Designing a minibinder against an archaeal exosome subunit

The surface we are looking at, on an exosome subunit from Archaea, is mostly beta strand. It offers a hydrophobic patch of isoleucines and leucines, a cluster of arginines and several acidic side chains, along with part of a helix and its adjoining loop. The binder modelled against it was a miniprotein of 77 residues.

The target, which may be one domain of the subunit: MQQIKQITITTICHATEDPNMVVEAAQHILPSDCLDDIVFERDSLRGHHGNPIILLEAKIKKKEIVQAIMERLSSGLNGLDKEILLREIGLHVEKGSLYIRLDKQAALQGEFKLCTADPIRVRIRFGKGRIEDIIEICKGFGISP

The starting binder: MEEPTSRKELKKIVKELKKQYSNYDNLEEWAKYQKKVLKKAGIPEEYTLKLILDMGGKVIAFVIKGKEAYYYNIDVN

Modelled complex:
């Protein structure tokens, strides 16, 4: 019985950014021994005003990798960010998914910091949609103040 | 300036797709459903839709033709 059904990692690479560095930043969320098994899809688009953008996305369903991602998030988030996430968890949960926004620059350095602007978006889809169950699962991974 | 749809119409489409996405585990069936929704809304067949879901009912919607995209920040709540 898999508590977490899927993790989706998305980010947008803007024209001023190096796509390889943005991918590297997002890859810090993944276990290092799984990088060859997980491919970020890259959609190279030109926006309405002619600006180039690259959409980066990885979907992870494999139980072992999903669990490793949760452990990395738990070890990488500081106590203050974990407290903010849990205190305001109603703002981060919708329809059985938990949404975490991580800073790209911090992630490139191997650090996980919550942010609001231009993030790496982590969507964690749970098998059970009740917020109480999501809280208990997160606490089980060490995501607690 | 020929957009494929309006922001108002796109919000309706995104709201419907968010409502239904948990009912589809098969990517091909989901893609077929998306196409039905787009067709019903009068969006030309050459366009596809990609959604990036975020907290608080926020969605970044990309309406894509080839390599060109219109994208919108939509709040469905």
């Amino acid at each position: 019985m898999q508590q977490i059904k899927q993790i989706t990692i998305t980010t947008i690479c803007h024209a001023t950014e190096d796509p390889n560095m943005v991918v590297e930043a997002a890859q810090h969320i993944l276990p290092s021994d799984c990088l060859d098994d997980i491919v970020f899809e890259r959609d190279s688009l030109r926006g309405h005003h002619g600006n180039p953008i690259i959409l980066l996305e990885a979907k992870i369903k494999k139980k072992e990798i999903v669990q490793a991602i949760m452990e990395r998030l738990s070890s990488g988030l500081n106590g203050l960010d974990k407290e903010i996430l849990l205190r305001e968890i109603g703002l981060h949960v919708e329809k059985g998914s938990l949404y975490i926004r991580l800073d790209k620059q911090a992630a490139l350095q191997g650090e996980f910091k919550l942010c609001t602007a231009d993030p790496i978006r982590v969507r964690i889809r749970f098998g059970k949609g009740r917020i109480e169950d999501i809280i208990e699962i997160c606490k089980g991974f060490g995501i607690s103040p | 300036m020929e957009e494929p749809t309006s922001r108002k119409e796109l919000k309706k489409i995104v709201k419907e797709l968010k409502k239904q996405y948990s009912n589809y585990d098969n990517l091909e069936e989901w893609a077929k459903y998306q196409k039905k929704v787009l067709k019903k809304a009068g969006i030309p067949e050459e366009y596809t839709l990609k959604l990036i879901l975020d907290m608080g009912g926020k969605v970044i919607a990309f309406v894509i033709k080839g390599k060109e995209a219109y994208y919108y920040n939509i709040d469905v709540n």

Every structure and every change in binding here came from a computational model judging predicted interfaces, and none was measured.

At the start, the binder's first strand reached target Tyr99, Arg101 and Arg121, while its second and third strands met target Leu45, Ile53 and their neighbours. Each variant was made from, and compared with, the best design so far, which I will call the working design.

Scoring placed the first variant, Leu53→Thr/Met55→Glu, below the working design in predicted binding. In the binder's first strand, Leu53 had grazed target Tyr99, Arg121 and Arg123, while Met55 had rested against target Leu91, His92, Tyr99 and Arg101. The variant could not be placed reliably. Making two hydrophobic side chains polar plausibly cost packing, though their shares could not be separated.

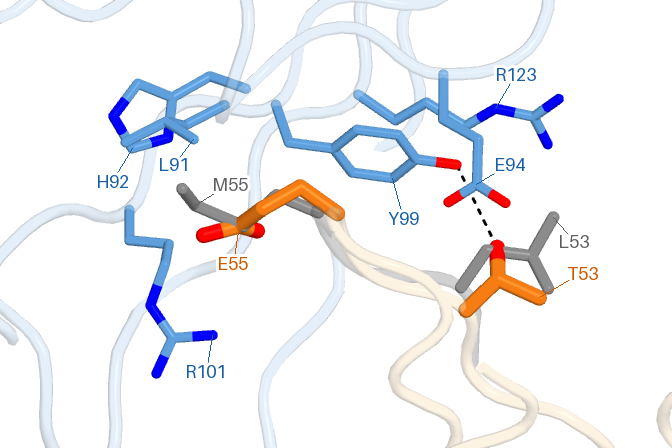
Leu53→Thr/Met55→Glu near target Leu91, His92, Tyr99 and Arg101, with old side chains gray, new ones orange and target residues blue. In every panel, a dashed line is a polar contact in that particular model; a bond that most other predictions lack is treated as absent in the text.

The binder with Lys67→Trp was predicted to underperform the working design badly. This loop lysine had made a backbone-to-backbone hydrogen bond with target Arg46, and no trustworthy complex emerged with tryptophan. Tryptophan has the same backbone groups, so that contact alone did not explain the loss.

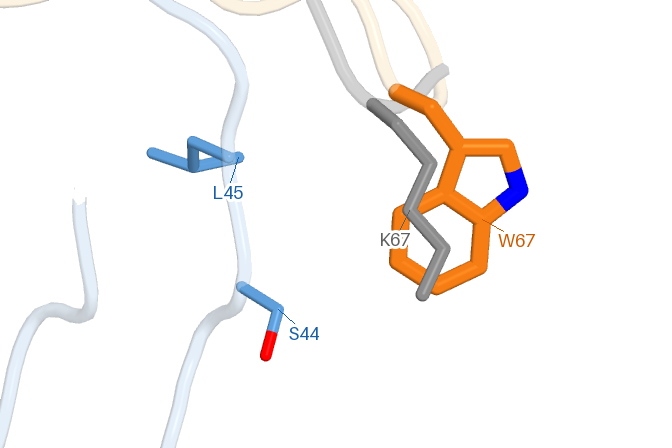
Lys67→Trp, laid onto the earlier design's pose, beside target Ser44 and Leu45.

With Phe62→Ala, the binder was expected to hold the target far less avidly. Phe62, in the binder's second strand, had lain against target Ile53 and Leu55. The variant's position was uncertain, but a methyl group would presumably leave a gap where the ring had covered this hydrophobic patch.

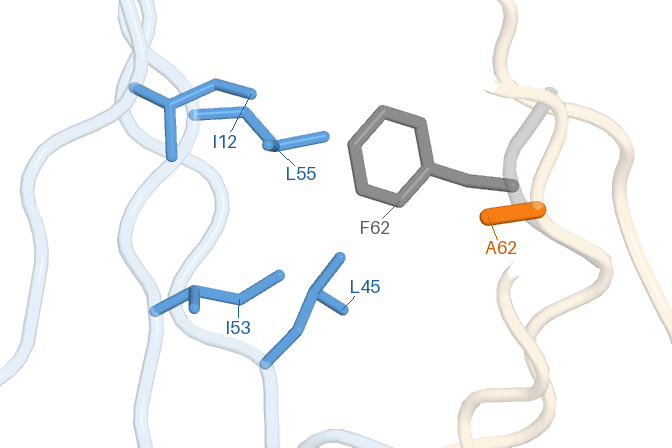
Phe62→Ala, laid onto the earlier design's pose, with target Ile12, Leu45, Ile53 and Leu55.

Scoring put Asp25→Phe about level with the working design in predicted binding. This loop position traded a salt bridge with target Arg125 for a glancing contact with target Lys61, and binder Phe62 picked up target Ile12. Perhaps the bridge was worth little, or the new packing offset it. The edit was not kept.

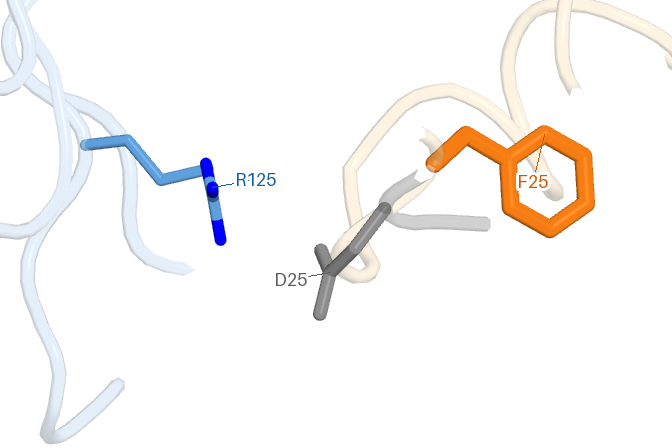
Asp25→Phe shown with target Arg125.

The binder with Phe62→Ile/Glu68→Arg fell far short of the working design in the prediction. It lacked the ring that had covered target Ile53 and Leu55, and it reversed a third-strand charge lying close to target Arg46. The model found no dependable arrangement, and either edit might have been responsible.

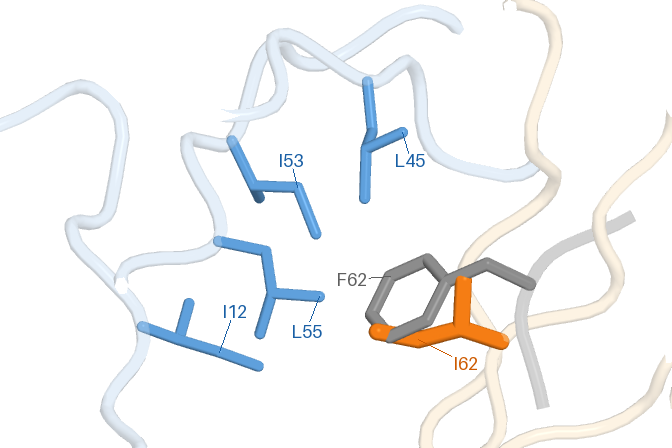
The Phe62→Ile edit among target Ile12, Leu45, Ile53 and Leu55.

With Leu53→Glu, the binder was predicted to bind less avidly. The leucine had lightly touched target Tyr99, Arg121 and Arg123, so an acid might have found partners, yet no convincing complex formed in the model. Together with the earlier threonine variant, this suggested that the position preferred a hydrophobic side chain, even beside arginines.

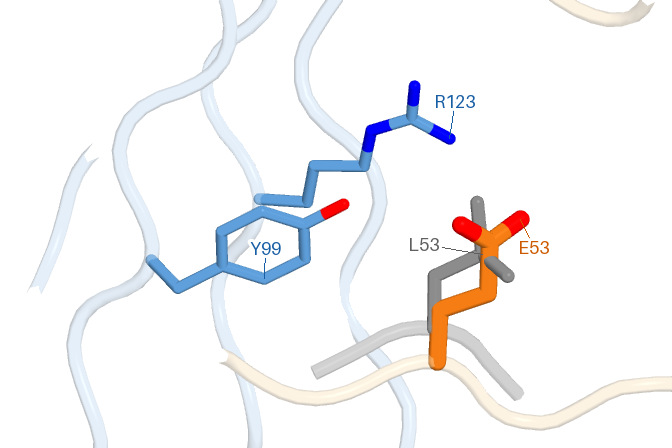
Leu53→Glu beside target Tyr99 and Arg123.

Scoring placed Phe62→Leu far below the working design in modelled binding. The variant could not be seated with any certainty. Leucine is hydrophobic too, so greasiness alone seemed insufficient. Covering target Ile53 and Leu55 probably called for the size and flat face of the aromatic ring.

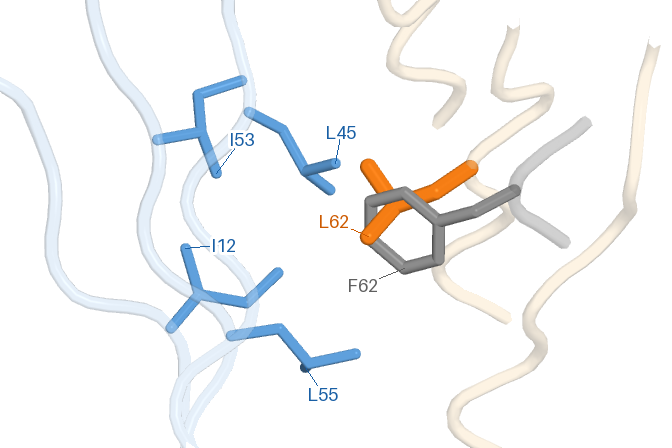
Phe62→Leu among target Ile12, Leu45, Ile53 and Leu55.

The binder with Glu68→Arg alone trailed the working design in computed binding. The glutamate had only brushed target Arg46, and the variant's placement was unresolved, so repulsion between the two arginines was just a reasonable guess. The loss was smaller than with Phe62→Ile included, implying that the isoleucine had done harm of its own.

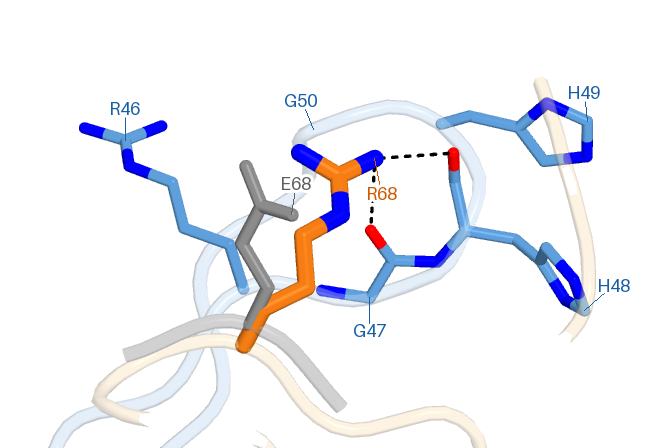
Glu68→Arg near target Arg46, Gly47 and His48.

With Tyr70→Leu/Tyr71→Thr, the binder was expected to grip the target less well. In its third strand, Tyr70 had leaned on target His48 and Tyr71 on target Ile53. Removing both rings may have thinned the packing along this edge, but the modelled complex was unreliable, and neither edit could be singled out.

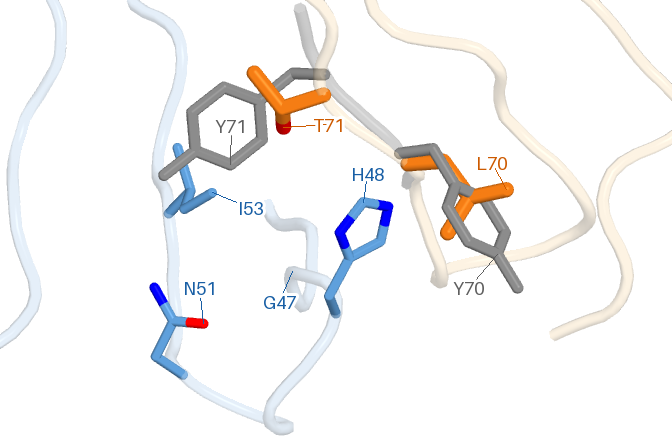
Tyr70→Leu/Tyr71→Thr with target Gly47, His48, Asn51 and Ile53.

Scoring put Gly56→Pro far above the working design in predicted binding. The glycine, in the loop after the binder's first strand, had scarcely reached target Leu91 and Glu94. Proline nestled against target His92, Val93, Glu94 and Tyr99, and binder Asp54 gained a backbone hydrogen bond to target Arg101. In exchange, binder Met55 let go of target His92 and Tyr99, and binder Phe62 of target Ile53. The compact ring probably filled space that glycine had left empty, and it may also have stiffened the loop. This variant became the working design.

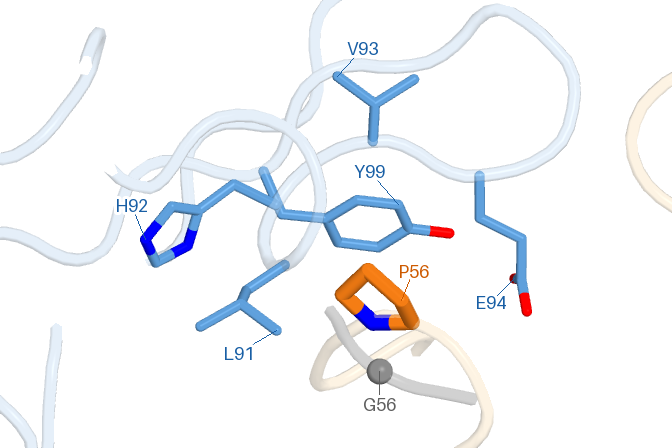
Gly56→Pro beside target Leu91, His92, Val93, Glu94 and Tyr99.

The binder with Pro56→Tyr was predicted to fall well behind the new working design, a large loss. Tyrosine rested on target Leu91 instead of the proline's partners. Binder Met55 recovered its earlier packing, but the backbone bond from binder Asp54 to target Arg101 disappeared, as did a salt bridge from binder Lys50 to target Asp43. The larger ring apparently could not occupy the proline's niche.

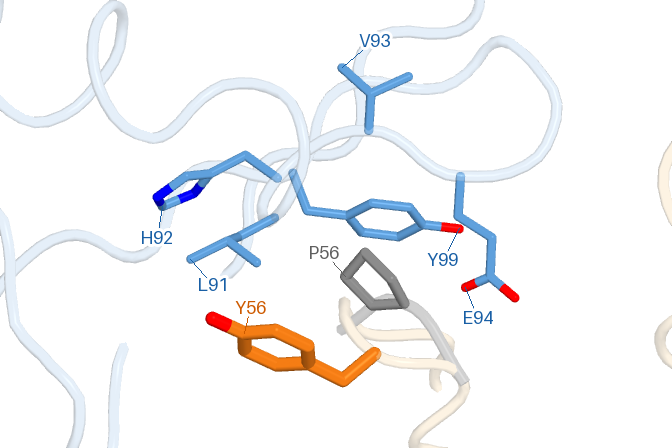
Pro56→Tyr with target Leu91, His92, Val93, Glu94 and Tyr99.

With Leu53→Phe/Pro56→Ile, the binder was expected to bind far less avidly. Phenylalanine kept the leucine's contact with target Tyr99 but lost target Arg123, and isoleucine, like tyrosine before it, settled on target Leu91. Binder Asp54 and Gly57 lost their backbone hydrogen bonds to target Arg101 and Glu94, respectively, and extra packing by binder Phe62 evidently did not compensate. The pattern was consistent with proline shaping the loop, although the phenylalanine could have shared the blame.

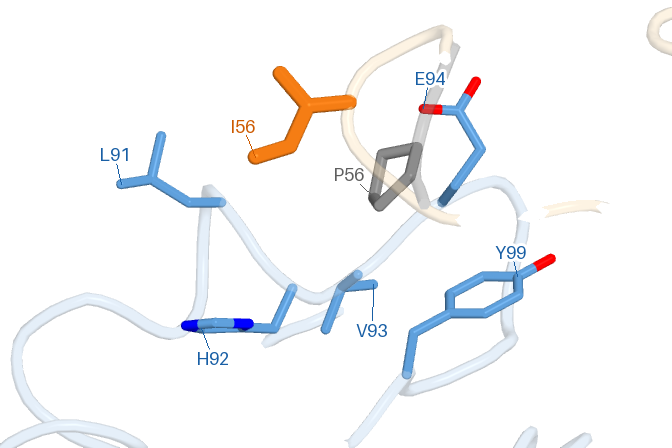
The Pro56→Ile edit near target Leu91, His92, Val93, Glu94 and Tyr99.

Scoring left Ile64→Met/Ala69→Glu far below the working design in computed binding. These positions, in the binder's second and third strands, both still touched target Leu45, and the glutamate formed a hydrogen bond to its backbone. However, binder positions 67 and 69 both lost their backbone pairing with target Arg46, and binder Tyr70 came away from target His48. Together the larger side chains may have pushed the paired strand edges out of alignment.

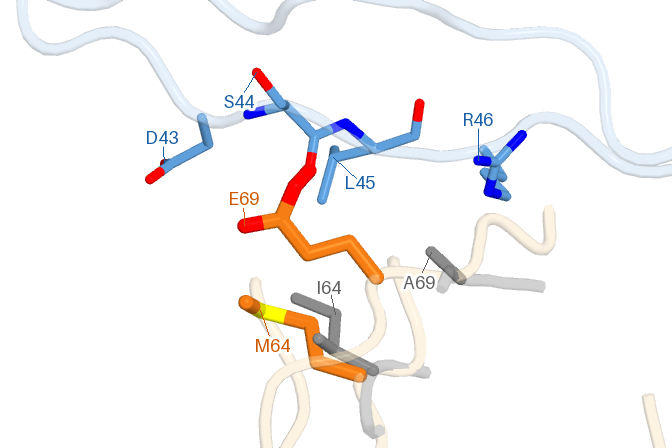
Ile64→Met/Ala69→Glu, with the old binder laid onto the new pose, beside target Asp43, Ser44, Leu45 and Arg46.

The binder with Lys50→Arg/Asp54→Pro greatly underperformed the working design in the prediction. In its first strand, Lys50 had formed salt bridges with target Asp43 and Glu57 while lying across target Leu55. Binder Asp54 had paired with the charges of target Arg101 and Arg121, besides making its backbone bond. No credible complex was obtained. Proline removes the acid and tends to disrupt a strand, making it the likelier culprit, but the edits were not tested apart.

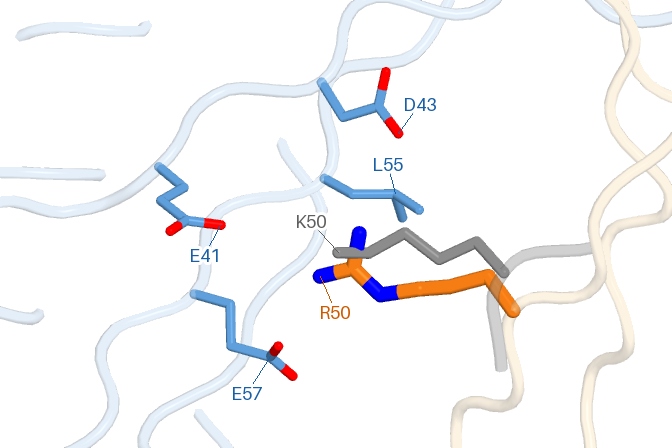
The Lys50→Arg edit among target Glu41, Asp43, Leu55 and Glu57.

With Leu27→Lys, the binder was predicted to bind more avidly. The leucine, in the binder's second helix, had had no lasting contact with the target. Lysine reached target Glu41 to form a salt bridge, and nearby binder Asp25 gained another with target Lys61. Complementary charges seemed to extend the interface at its rim. Lys27 joined Pro56 in the working design.

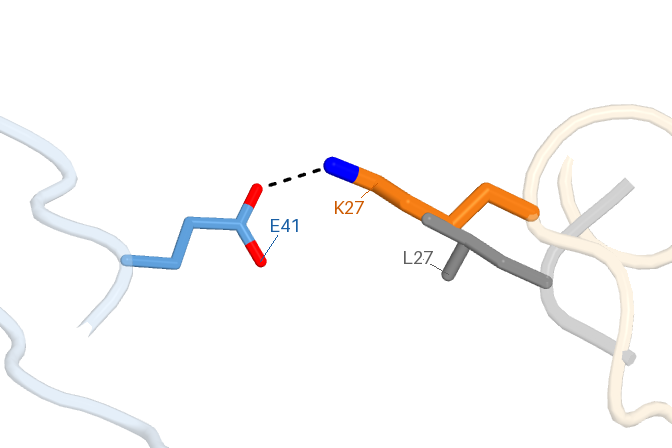
Leu27→Lys shown with target Glu41.

Scoring placed Lys67→Leu far below the working design in predicted binding. As with tryptophan at this loop position, the model could not settle on a complex. The lysine's hydrogen bond to target Arg46 ran through the backbone, so the contacts again left the result unexplained. Possibly the loop needed a polar side chain to keep its shape.

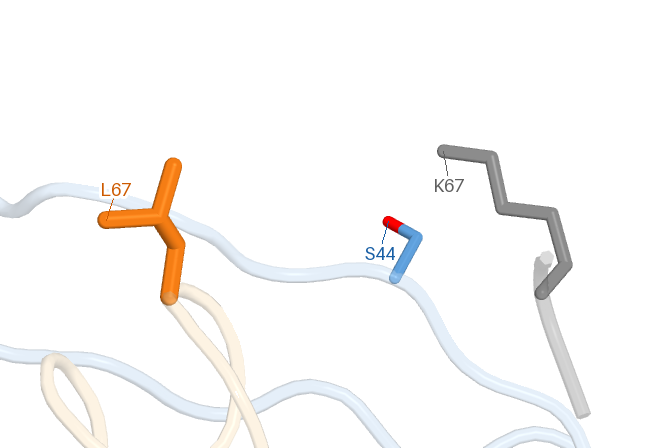
Lys67→Leu, laid onto the earlier design's pose, beside target Ser44.

The binder with Phe62→Gly lagged far behind the working design in modelled binding. The ring had still been covering target Leu55, and without it the binder's placement was doubtful. Glycine offers no side chain for packing and may also have loosened the strand. Like alanine and leucine, it pointed to a need for the ring.

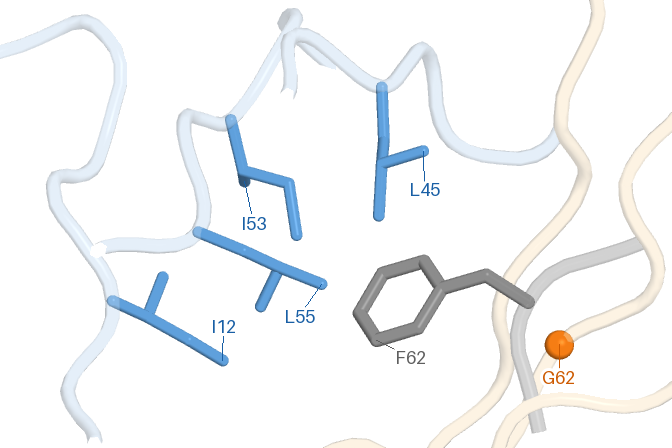
Phe62→Gly among target Ile12, Leu45, Ile53 and Leu55.

With Ser22→Asp/Tyr70→Leu, the binder was expected to hold the target more tightly. In its first helix, serine had only skimmed target Arg125, whereas aspartate lay against that residue and formed salt bridges with both it and target Arg123. In the third strand, leucine kept the packing against target His48 but gave up the tyrosine's hydrogen bond to it. Elsewhere, binder Phe62 gained target Ile12, and binder Lys50 lost its bridge to target Asp43. The new charge pairs offered a plausible explanation, although neither edit was tested alone. Both were carried forward.

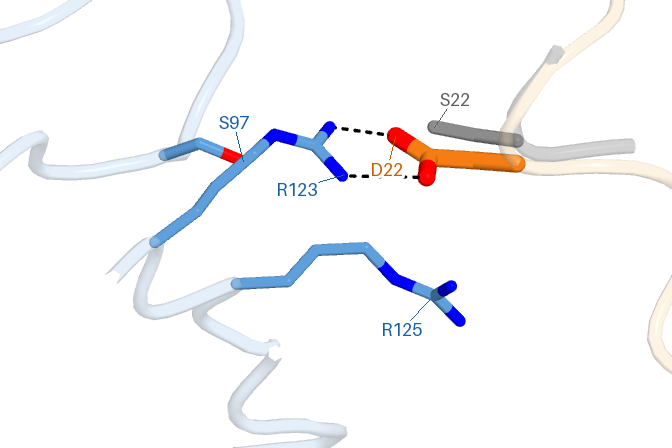
The Ser22→Asp edit near target Ser97, Arg123 and Arg125.

That last variant was the best of the series. It carried Ser22→Asp/Leu27→Lys/Gly56→Pro/Tyr70→Leu, its interface was modelled with confidence, and its predicted binding was far better than that of the starting binder.

The final binder: MEEPTSRKELKKIVKELKKQYDNYDNKEEWAKYQKKVLKKAGIPEEYTLKLILDMPGKVIAFVIKGKEALYYNIDVN

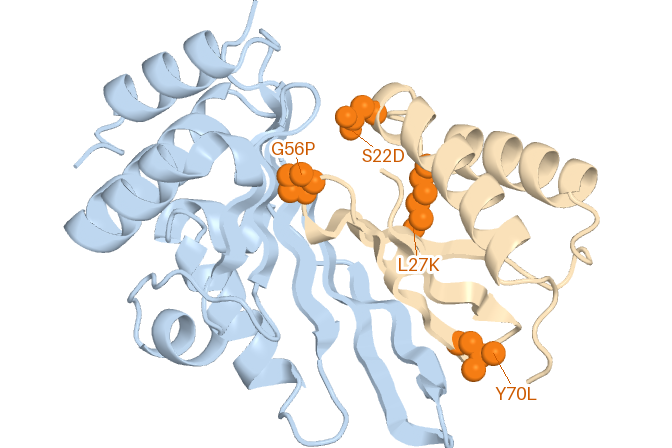
The whole final complex, with the target pale blue, the binder pale orange and the side chains that differ from the start as orange spheres.

So what did this target want from a binder? The predictions favored a compact, rigid proline at binder position 56, against target His92, Val93, Glu94 and Tyr99, and an aromatic ring at binder position 62, over target Ile12 and Leu55. Around that ring, binder Ile52, Ile64 and Tyr71 covered more of the hydrophobic patch, while binder Lys67 and a small Ala69 paired their backbones with target Arg46. Leucine suited binder position 53, and it was acceptable at position 70, at least alongside Asp22 and with Tyr71 intact.

The predictions also favored matched charges around this core: binder Asp54 facing target Arg101 and Arg121, binder Asp22 facing target Arg123 and Arg125, and binder Lys18, Lys27 and Lys50 facing target Glu94, Glu41 and Glu57, respectively. On the binder, they argued against smaller side chains at 62, bulky replacements for Pro56, hydrophobic residues at 67, an acid at 53 and arginine at 68. More tentatively, since the edits came in pairs, they discouraged proline within the first strand and larger side chains at 64 and 69, where the two backbones met.